Mutational analysis of a minibinder against a DUF192 domain-containing protein

The target is a DUF192 domain-containing protein from Desulfallaceae.

Target sequence: MLAGNLLLLNKSRDTVIGDRVLLAGTFAQRLRGLWGLDRDDFPAGSALVIAPCKQVHTWFMRFPIDVLFVDQDGLVLKVVPCLQPYRISPYLKRARMVIELPPGTIGETGTAENDVLNISDRR

Starting binder sequence: QSREEINYEYYLNMVKELKEHLTNEKYLKKLDEAEKNIKSAEELKQFLVDFLEEVESEGGEQEALKEVMDKFIIN

Modelled complex:
């Protein structure tokens, strides 16, 4: 399912992290997360933005994900590449959102702590 | 303690917390039935997703819902 016309940009590196961005803002959406999607529904270029969120787990996952912790200004507080299934991420009090990405996305885009991200309307 | 049991207990605790904070009898009845009848973690998660969608769409218990859900890791 497409989230419409949103892009996840790394302003610090002038890269596109994702062009198939899903937003999870309601309690139901945030509880569901990626559960119920198969791998084909979350290909390269996908991103799930969970807000508000300070910690995630990969219960019921069958493949790893890359995870970004981001504050209210879009600053990357922490990167967790290849978070394996059946794990719990760190808790970051400063995080206002968590972004879940296909595995390898952090490495492929060079996204790093202290980068500044932006979610923008695709035009 | 198996992973299934840990996951089941996690979602069961969420059901119990919701029962302690919500007041609408329709919601309480649904939570009570789920607590009694659903025995797998995956089914309980699906129930909770569906239940939260219902409560959120109807608008009446939002502060209580927030108070409960802020206690849990959501994803």
């Amino acid at each position: 399912m497409l989230a419409g016309n949103l892009l996840l940009l790394n302003k610090s590196r002038d890269t596109v992290i994702g062009d198939r961005v899903l937003l999870a803002g309601t309690f139901a959406q945030r509880l569901r997360g990626l559960w119920g999607l198969d791998r084909d529904d979350f290909p390269a270029g996908s991103a799930l933005v969970i807000a508000p969120c300070k910690q995630v787990h990969t219960w019921f996952m069958r493949f790893p994900i890359d995870v970004l912790f981001v504050d209210q200004d879009g600053l990357v507080l922490k990167v967790v590449p290849c978070l394996q299934p059946y794990r719990i991420s760190p808790y970051l009090k400063r995080a206002r959102m968590v972004i879940e990405l296909p595995p390898g996305t952090i490495g492929e885009t060079g996204t790093a702590e202290n980068d500044v991200l932006n979610i923008s309307d695709r035009r | 303690q198996s992973r299934e049991e840990i996951n089941y207990e996690y979602y069961l605790n969420m059901v119990k917390e919701l029962k302690e904070h919500l007041t609408n009898e329709k919601y309480l009845k649904k939570l009570d039935e789920a607590e009694k009848n659903i025995k797998s973690a995956e089914e309980l998660k699906q129930f909770l997703v569906d239940f939260l969608e219902e409560v959120e769409s109807e608008g009446g218990e939002q502060e209580a819902l927030k108070e409960v859900m802020d206690k849990f890791i959501i994803n």

None of these binders has been made or assayed; all structures and binding effects are computed predictions.

Mutant 1. The mutation I6->R replaces a residue in binder helix 1 that has no consistent contact with the target. The modelled interaction gets stronger, and this mutant becomes the current lead. R6 forms no lasting contact either, so the interface does not explain the gain.

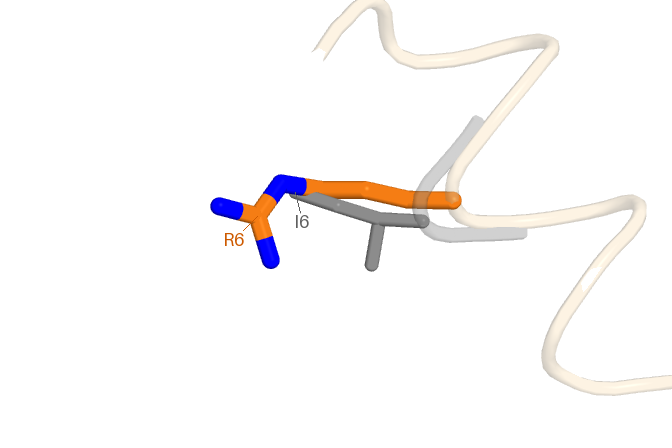
I6->R, with the old side chain in gray and the new one in orange; target residues, blue in other close-ups, are too distant to appear. Only one of the repeated predictions is pictured each time, with dashes for its possible hydrogen bonds; a bond that most other predictions lack is treated as absent in the text.

Mutant 2. Y11->E, E56->V and L65->G are made together. In the current lead, Y11 (helix 1) rests on target F60, and L65 (helix 4) on target F27. E56 (helix 3) lies against target T26 and F27 and hydrogen-bonds to the backbone of F27 and A28. The modelled interaction becomes far weaker, with no reliable binding position. Lost hydrophobic packing and lost hydrogen bonds are both plausible causes.

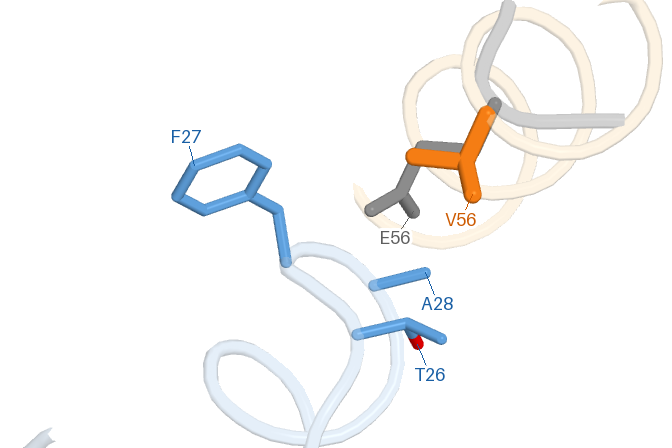
E56->V overlaid on the current lead's pose, with target T26, F27 and A28.

Mutant 3. N7->S shortens a helix 1 side chain that touches target F60. The modelled interaction is essentially unchanged, and the mutation is not kept. S7 still meets F60 and hydrogen-bonds to target W59, but binder Y10 loses its packing on W59. Such gains and losses may cancel.

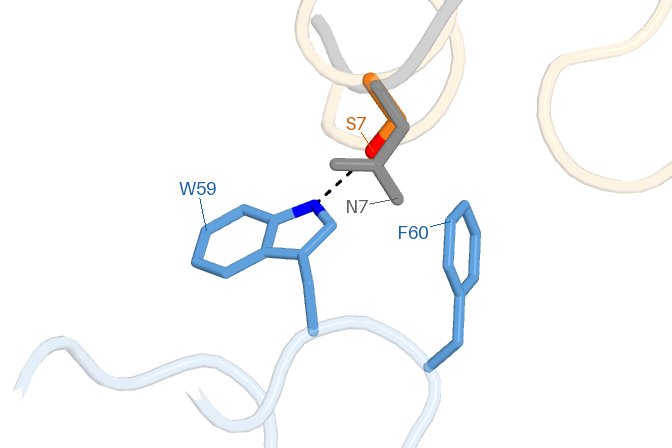
N7->S beside target W59 and F60.

Mutant 4. K45->Q, L52->S and E56->K all fall in helix 3. K45 lies against target L31, W35 and F60, L52 covers target F27, A28 and L31, and E56 bonds to the target backbone. The result is a much weaker modelled interaction, and the binder cannot be placed with confidence. Serine probably suits the hydrophobic patch poorly, and lysine cannot accept hydrogen bonds as glutamate does, but the effects are not separated.

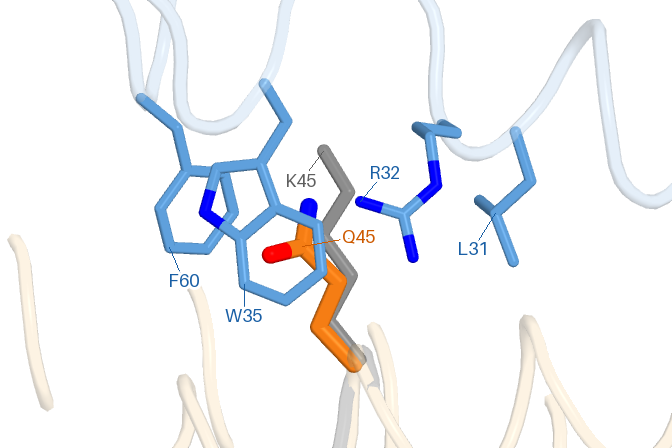
K45->Q overlaid on the current lead's pose, with target L31, R32, W35 and F60.

Mutant 5. L52->A trims the leucine that covers target F27, A28 and L31. This weakens the modelled interaction, so L52 stays. A52 reaches only A28, and binder K45 and I74 also lose contact with target L31. A methyl group appears too small to fill this hydrophobic patch.

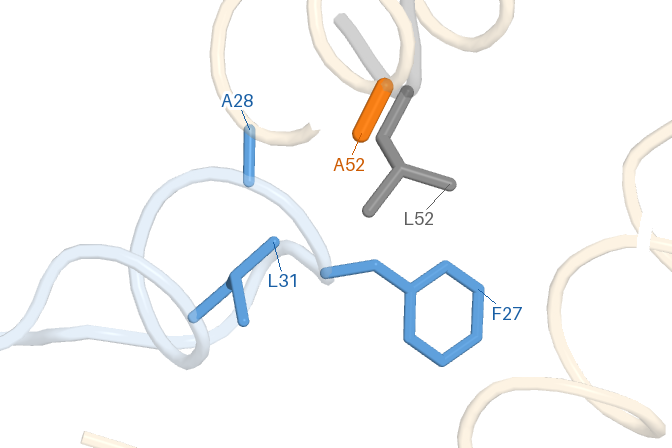
L52->A facing target F27, A28 and L31.

Mutant 6. N75->K alters the binder's last residue, which touches target I50 and shares a backbone hydrogen bond with target H57. Modelled strength stays about level, and N75 is retained. K75 adds a salt bridge to target E100, a backbone bond to R30 and contact with G33. The cost of confining a flexible, charged side chain may offset these additions.

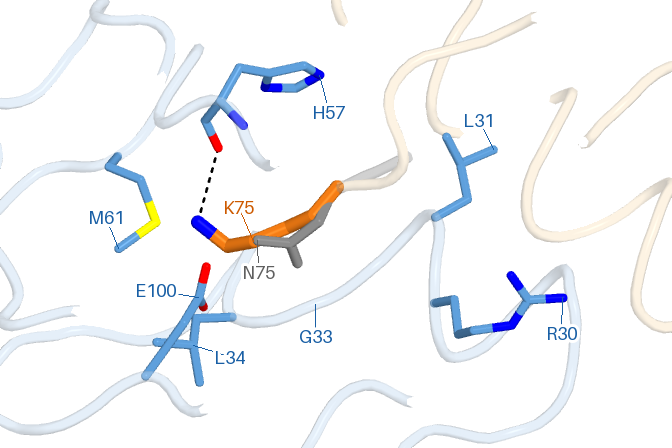
N75->K among target residues including R30, G33, H57 and E100.

Mutant 7. E56->V is now made alone, replacing the glutamate bonded to the backbone of target F27 and A28. The modelled interaction gets far weaker, and no dependable pose emerges. This mutation alone could therefore account for mutant 2. F27 and A28 begin a target helix, where exposed backbone NH groups favor a negatively charged acceptor. Glutamate likely caps this helix end, which valine cannot do.

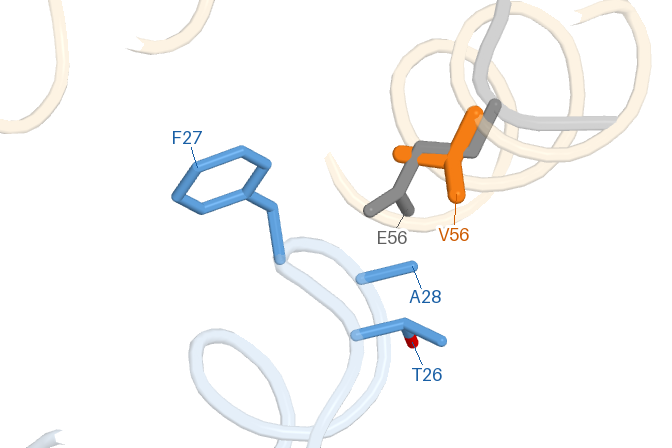
E56->V superimposed on the current lead's pose, near target T26, F27 and A28.

Mutant 8. R3->K changes a helix 1 residue that leans on target Y86, close to the like-charged target R87. Little changes in the modelled interaction, and the current lead stands. K3 keeps the Y86 contact, while binder I74 gains a backbone bond to target L31. Either long, basic side chain seems adequate here.

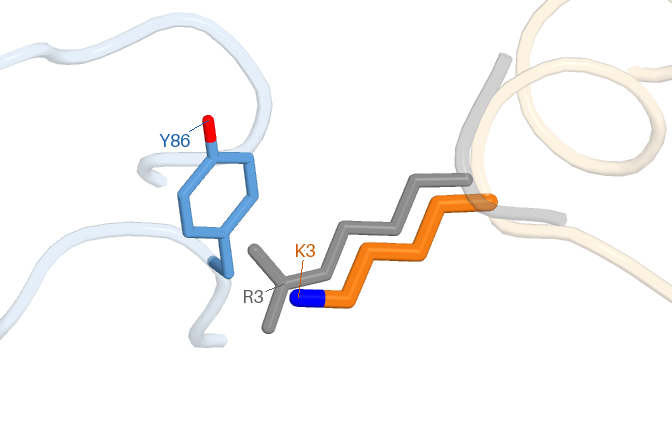
R3->K next to target Y86.

Mutant 9. K45->Q, Q46->M and E56->D are combined in helix 3. K45 touches target L31, W35 and F60, Q46 touches W35, and E56 meets the start of the target helix. A large drop in modelled strength follows, leaving the binder's position uncertain. Aspartate keeps the charge but may be too short to reach the backbone; the two mutations beside W35 could also be responsible.

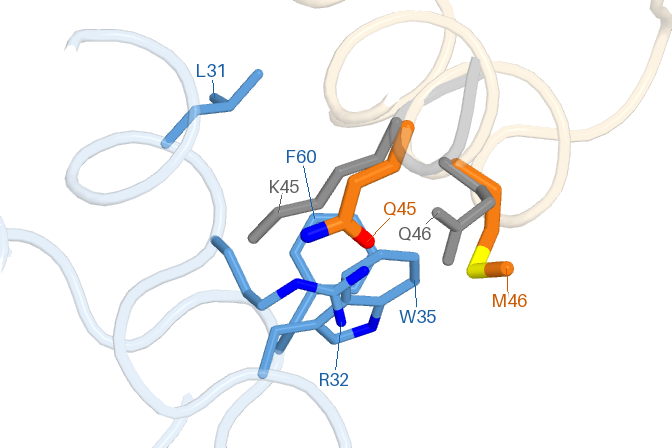
K45->Q and Q46->M overlaid on the current lead's pose, with target L31, R32, W35 and F60.

Mutant 10. N7->A, A41->I and L52->I are introduced together. N7 and A41 (helix 3) both touch target F60, while L52 spans target F27, A28 and L31. The modelled interaction holds roughly steady, and the set is not adopted. A7 and I41 still meet F60, I52 keeps F27 and A28 but not L31, and binder Y11 gains a hydrogen bond to target H57. Isoleucine may preserve bulk at position 52 that alanine lacks, although the other mutations could be compensating.

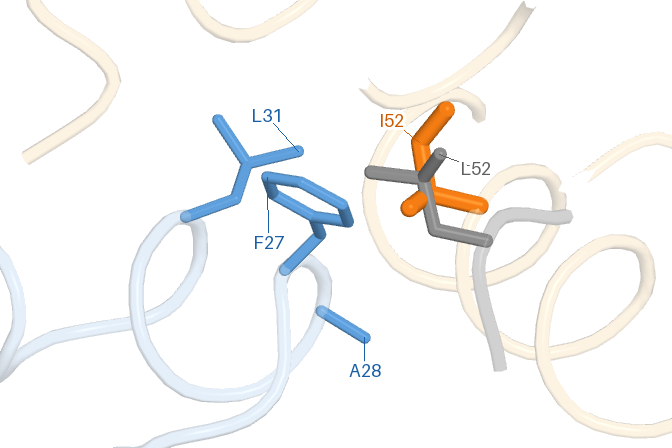
L52->I facing target F27, A28 and L31.

Mutant 11. I74->L reshapes a residue in the binder's C-terminal tail that sits against target F27, R30 and L31. The modelled interaction strengthens, and L74 joins R6 in the current lead. Leucine touches the same three residues, so the contacts give no clear reason. Its branch point, farther from the backbone, may allow an easier fit.

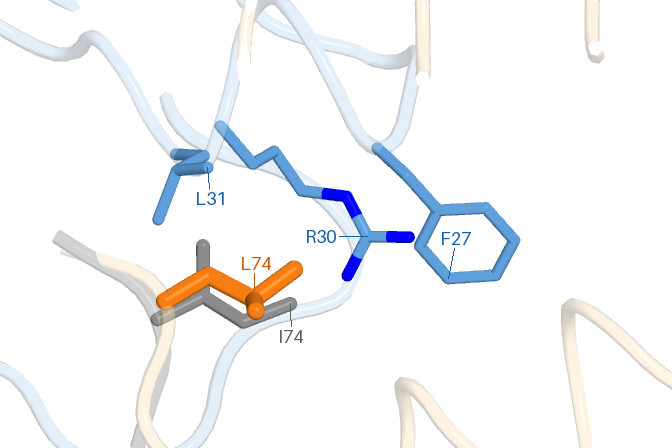
I74->L with target F27, R30 and L31.

Mutant 12. E56->R reverses the charge of the residue that contacts target T26, F27 and A28. The modelled interaction is far weaker, with no trustworthy placement of the binder. Like valine, arginine offers no side-chain acceptor to the backbone NH groups, which supports the capping interpretation.

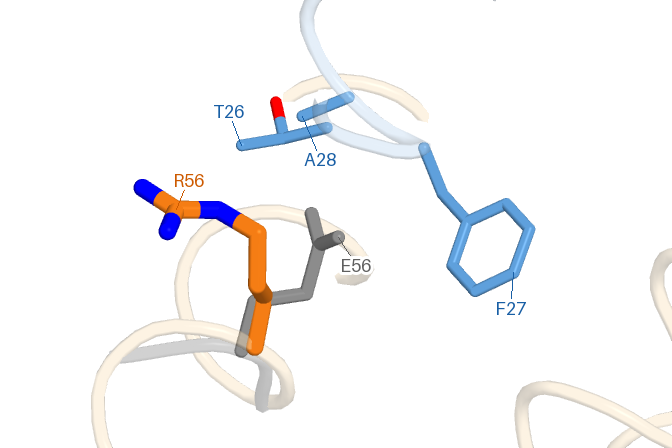
E56->R superimposed on the current lead's pose, near target T26, F27 and A28.

Mutant 13. M14->R replaces a helix 1 methionine that only grazes target L31. There is no appreciable change in modelled strength, and M14 remains. R14 has no persistent target contact. Elsewhere the binder gains contacts with target H57, W59 and W35 and loses some with F60, L31 and F27, apparently an even trade.

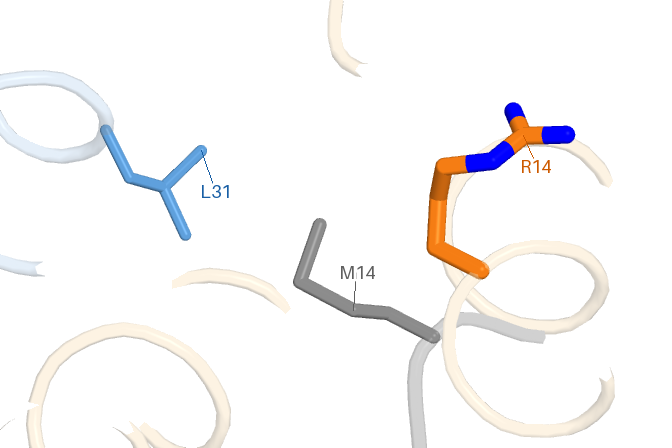
M14->R near target L31.

Mutant 14. D70->G removes a helix 4 side chain that makes marginal contact with target F27. The modelled interaction weakens sharply, and the bound arrangement becomes uncertain. So minor a contact does not explain this loss. Glycine favors helices poorly and may loosen helix 4, which faces F27 and leads into the tail.

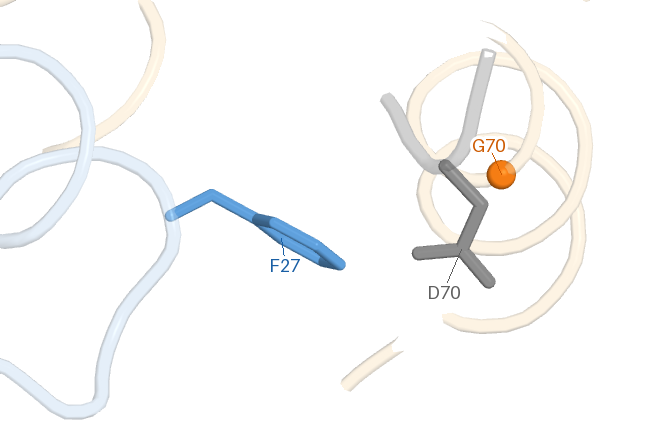
D70->G overlaid on the current lead's pose, with target F27.

Mutant 15. N7->A, Q46->K and F72->M are combined. N7 touches target F60, Q46 rests on target W35 and hydrogen-bonds to R32, and F72 in the tail has no regular target contact. A stronger modelled interaction results, and all three mutations enter the current lead. A7 now meets target W59, K46 keeps W35 without the R32 bond, and M72 brushes target Q55. Binder Y11 gains packing on target W59 and a hydrogen bond to H57, and binder M14 settles against target L31, while K45, I73 and L74 of the binder each lose a contact. Closer seating of helix 1 may contribute, but no single mutation can be credited.

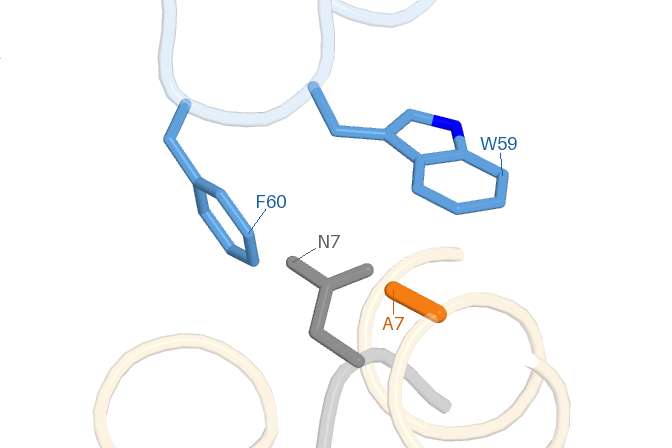
N7->A beside target W59 and F60.

Mutant 16. N75->H replaces the terminal asparagine, which now touches target V56 and E100 and hydrogen-bonds to the target backbone at R30, L34 and H57. The modelled interaction gets weaker, and the mutation is dropped. H75 bonds to E100 and touches target G33, L34, W35 and M61, but loses the L34 hydrogen bond and the V56 contact. Since flexible lysine is tolerated in mutant 6, the rigid ring may be the difficulty rather than size alone.

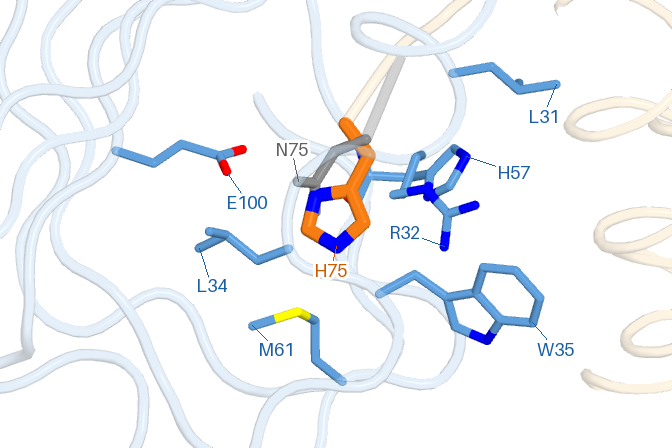
N75->H among target residues including L34, W35, H57, M61 and E100.

The best design is mutant 15, which carries I6->R, N7->A, Q46->K, F72->M and I74->L. Its modelled interaction is far stronger than that of the starting binder.

Final binder sequence: QSREERAYEYYLNMVKELKEHLTNEKYLKKLDEAEKNIKSAEELKKFLVDFLEEVESEGGEQEALKEVMDKMILN

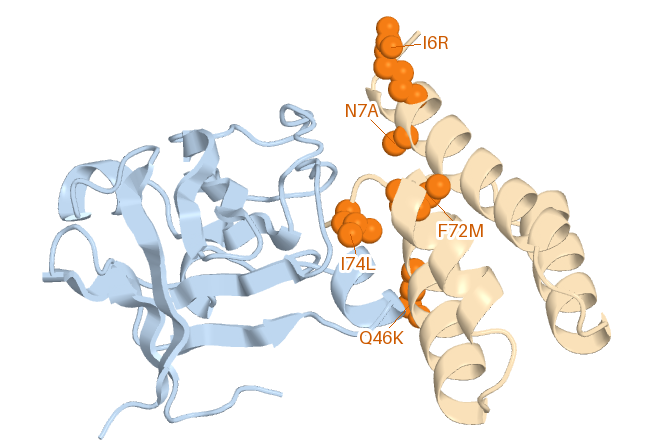
The final complex, with the target in pale blue, the binder in pale orange and side chains that differ from the start as orange spheres.

The predictions most clearly favor glutamate at binder position 56, bonded to the backbone of target F27 and A28. They also favor a bulky aliphatic residue at 52, within a patch where binder V49, L52, L65 and M69 cover target F27, A28 and L31. In the model, binder E42, K45 and K46 lie against target W35, while aromatic Y10 and Y11 and a small residue at 7 meet target W59 and F60, although most of these positions are not varied alone. In the tail, which runs along target Q55 to H57, leucine is preferred to isoleucine at 74, and asparagine or lysine suits 75. Away from the interface, arginine is preferred to isoleucine at 6. The predictions disfavor valine or arginine at 56, and probably other replacements there, along with alanine at 52, glycine at 70 and histidine at 75.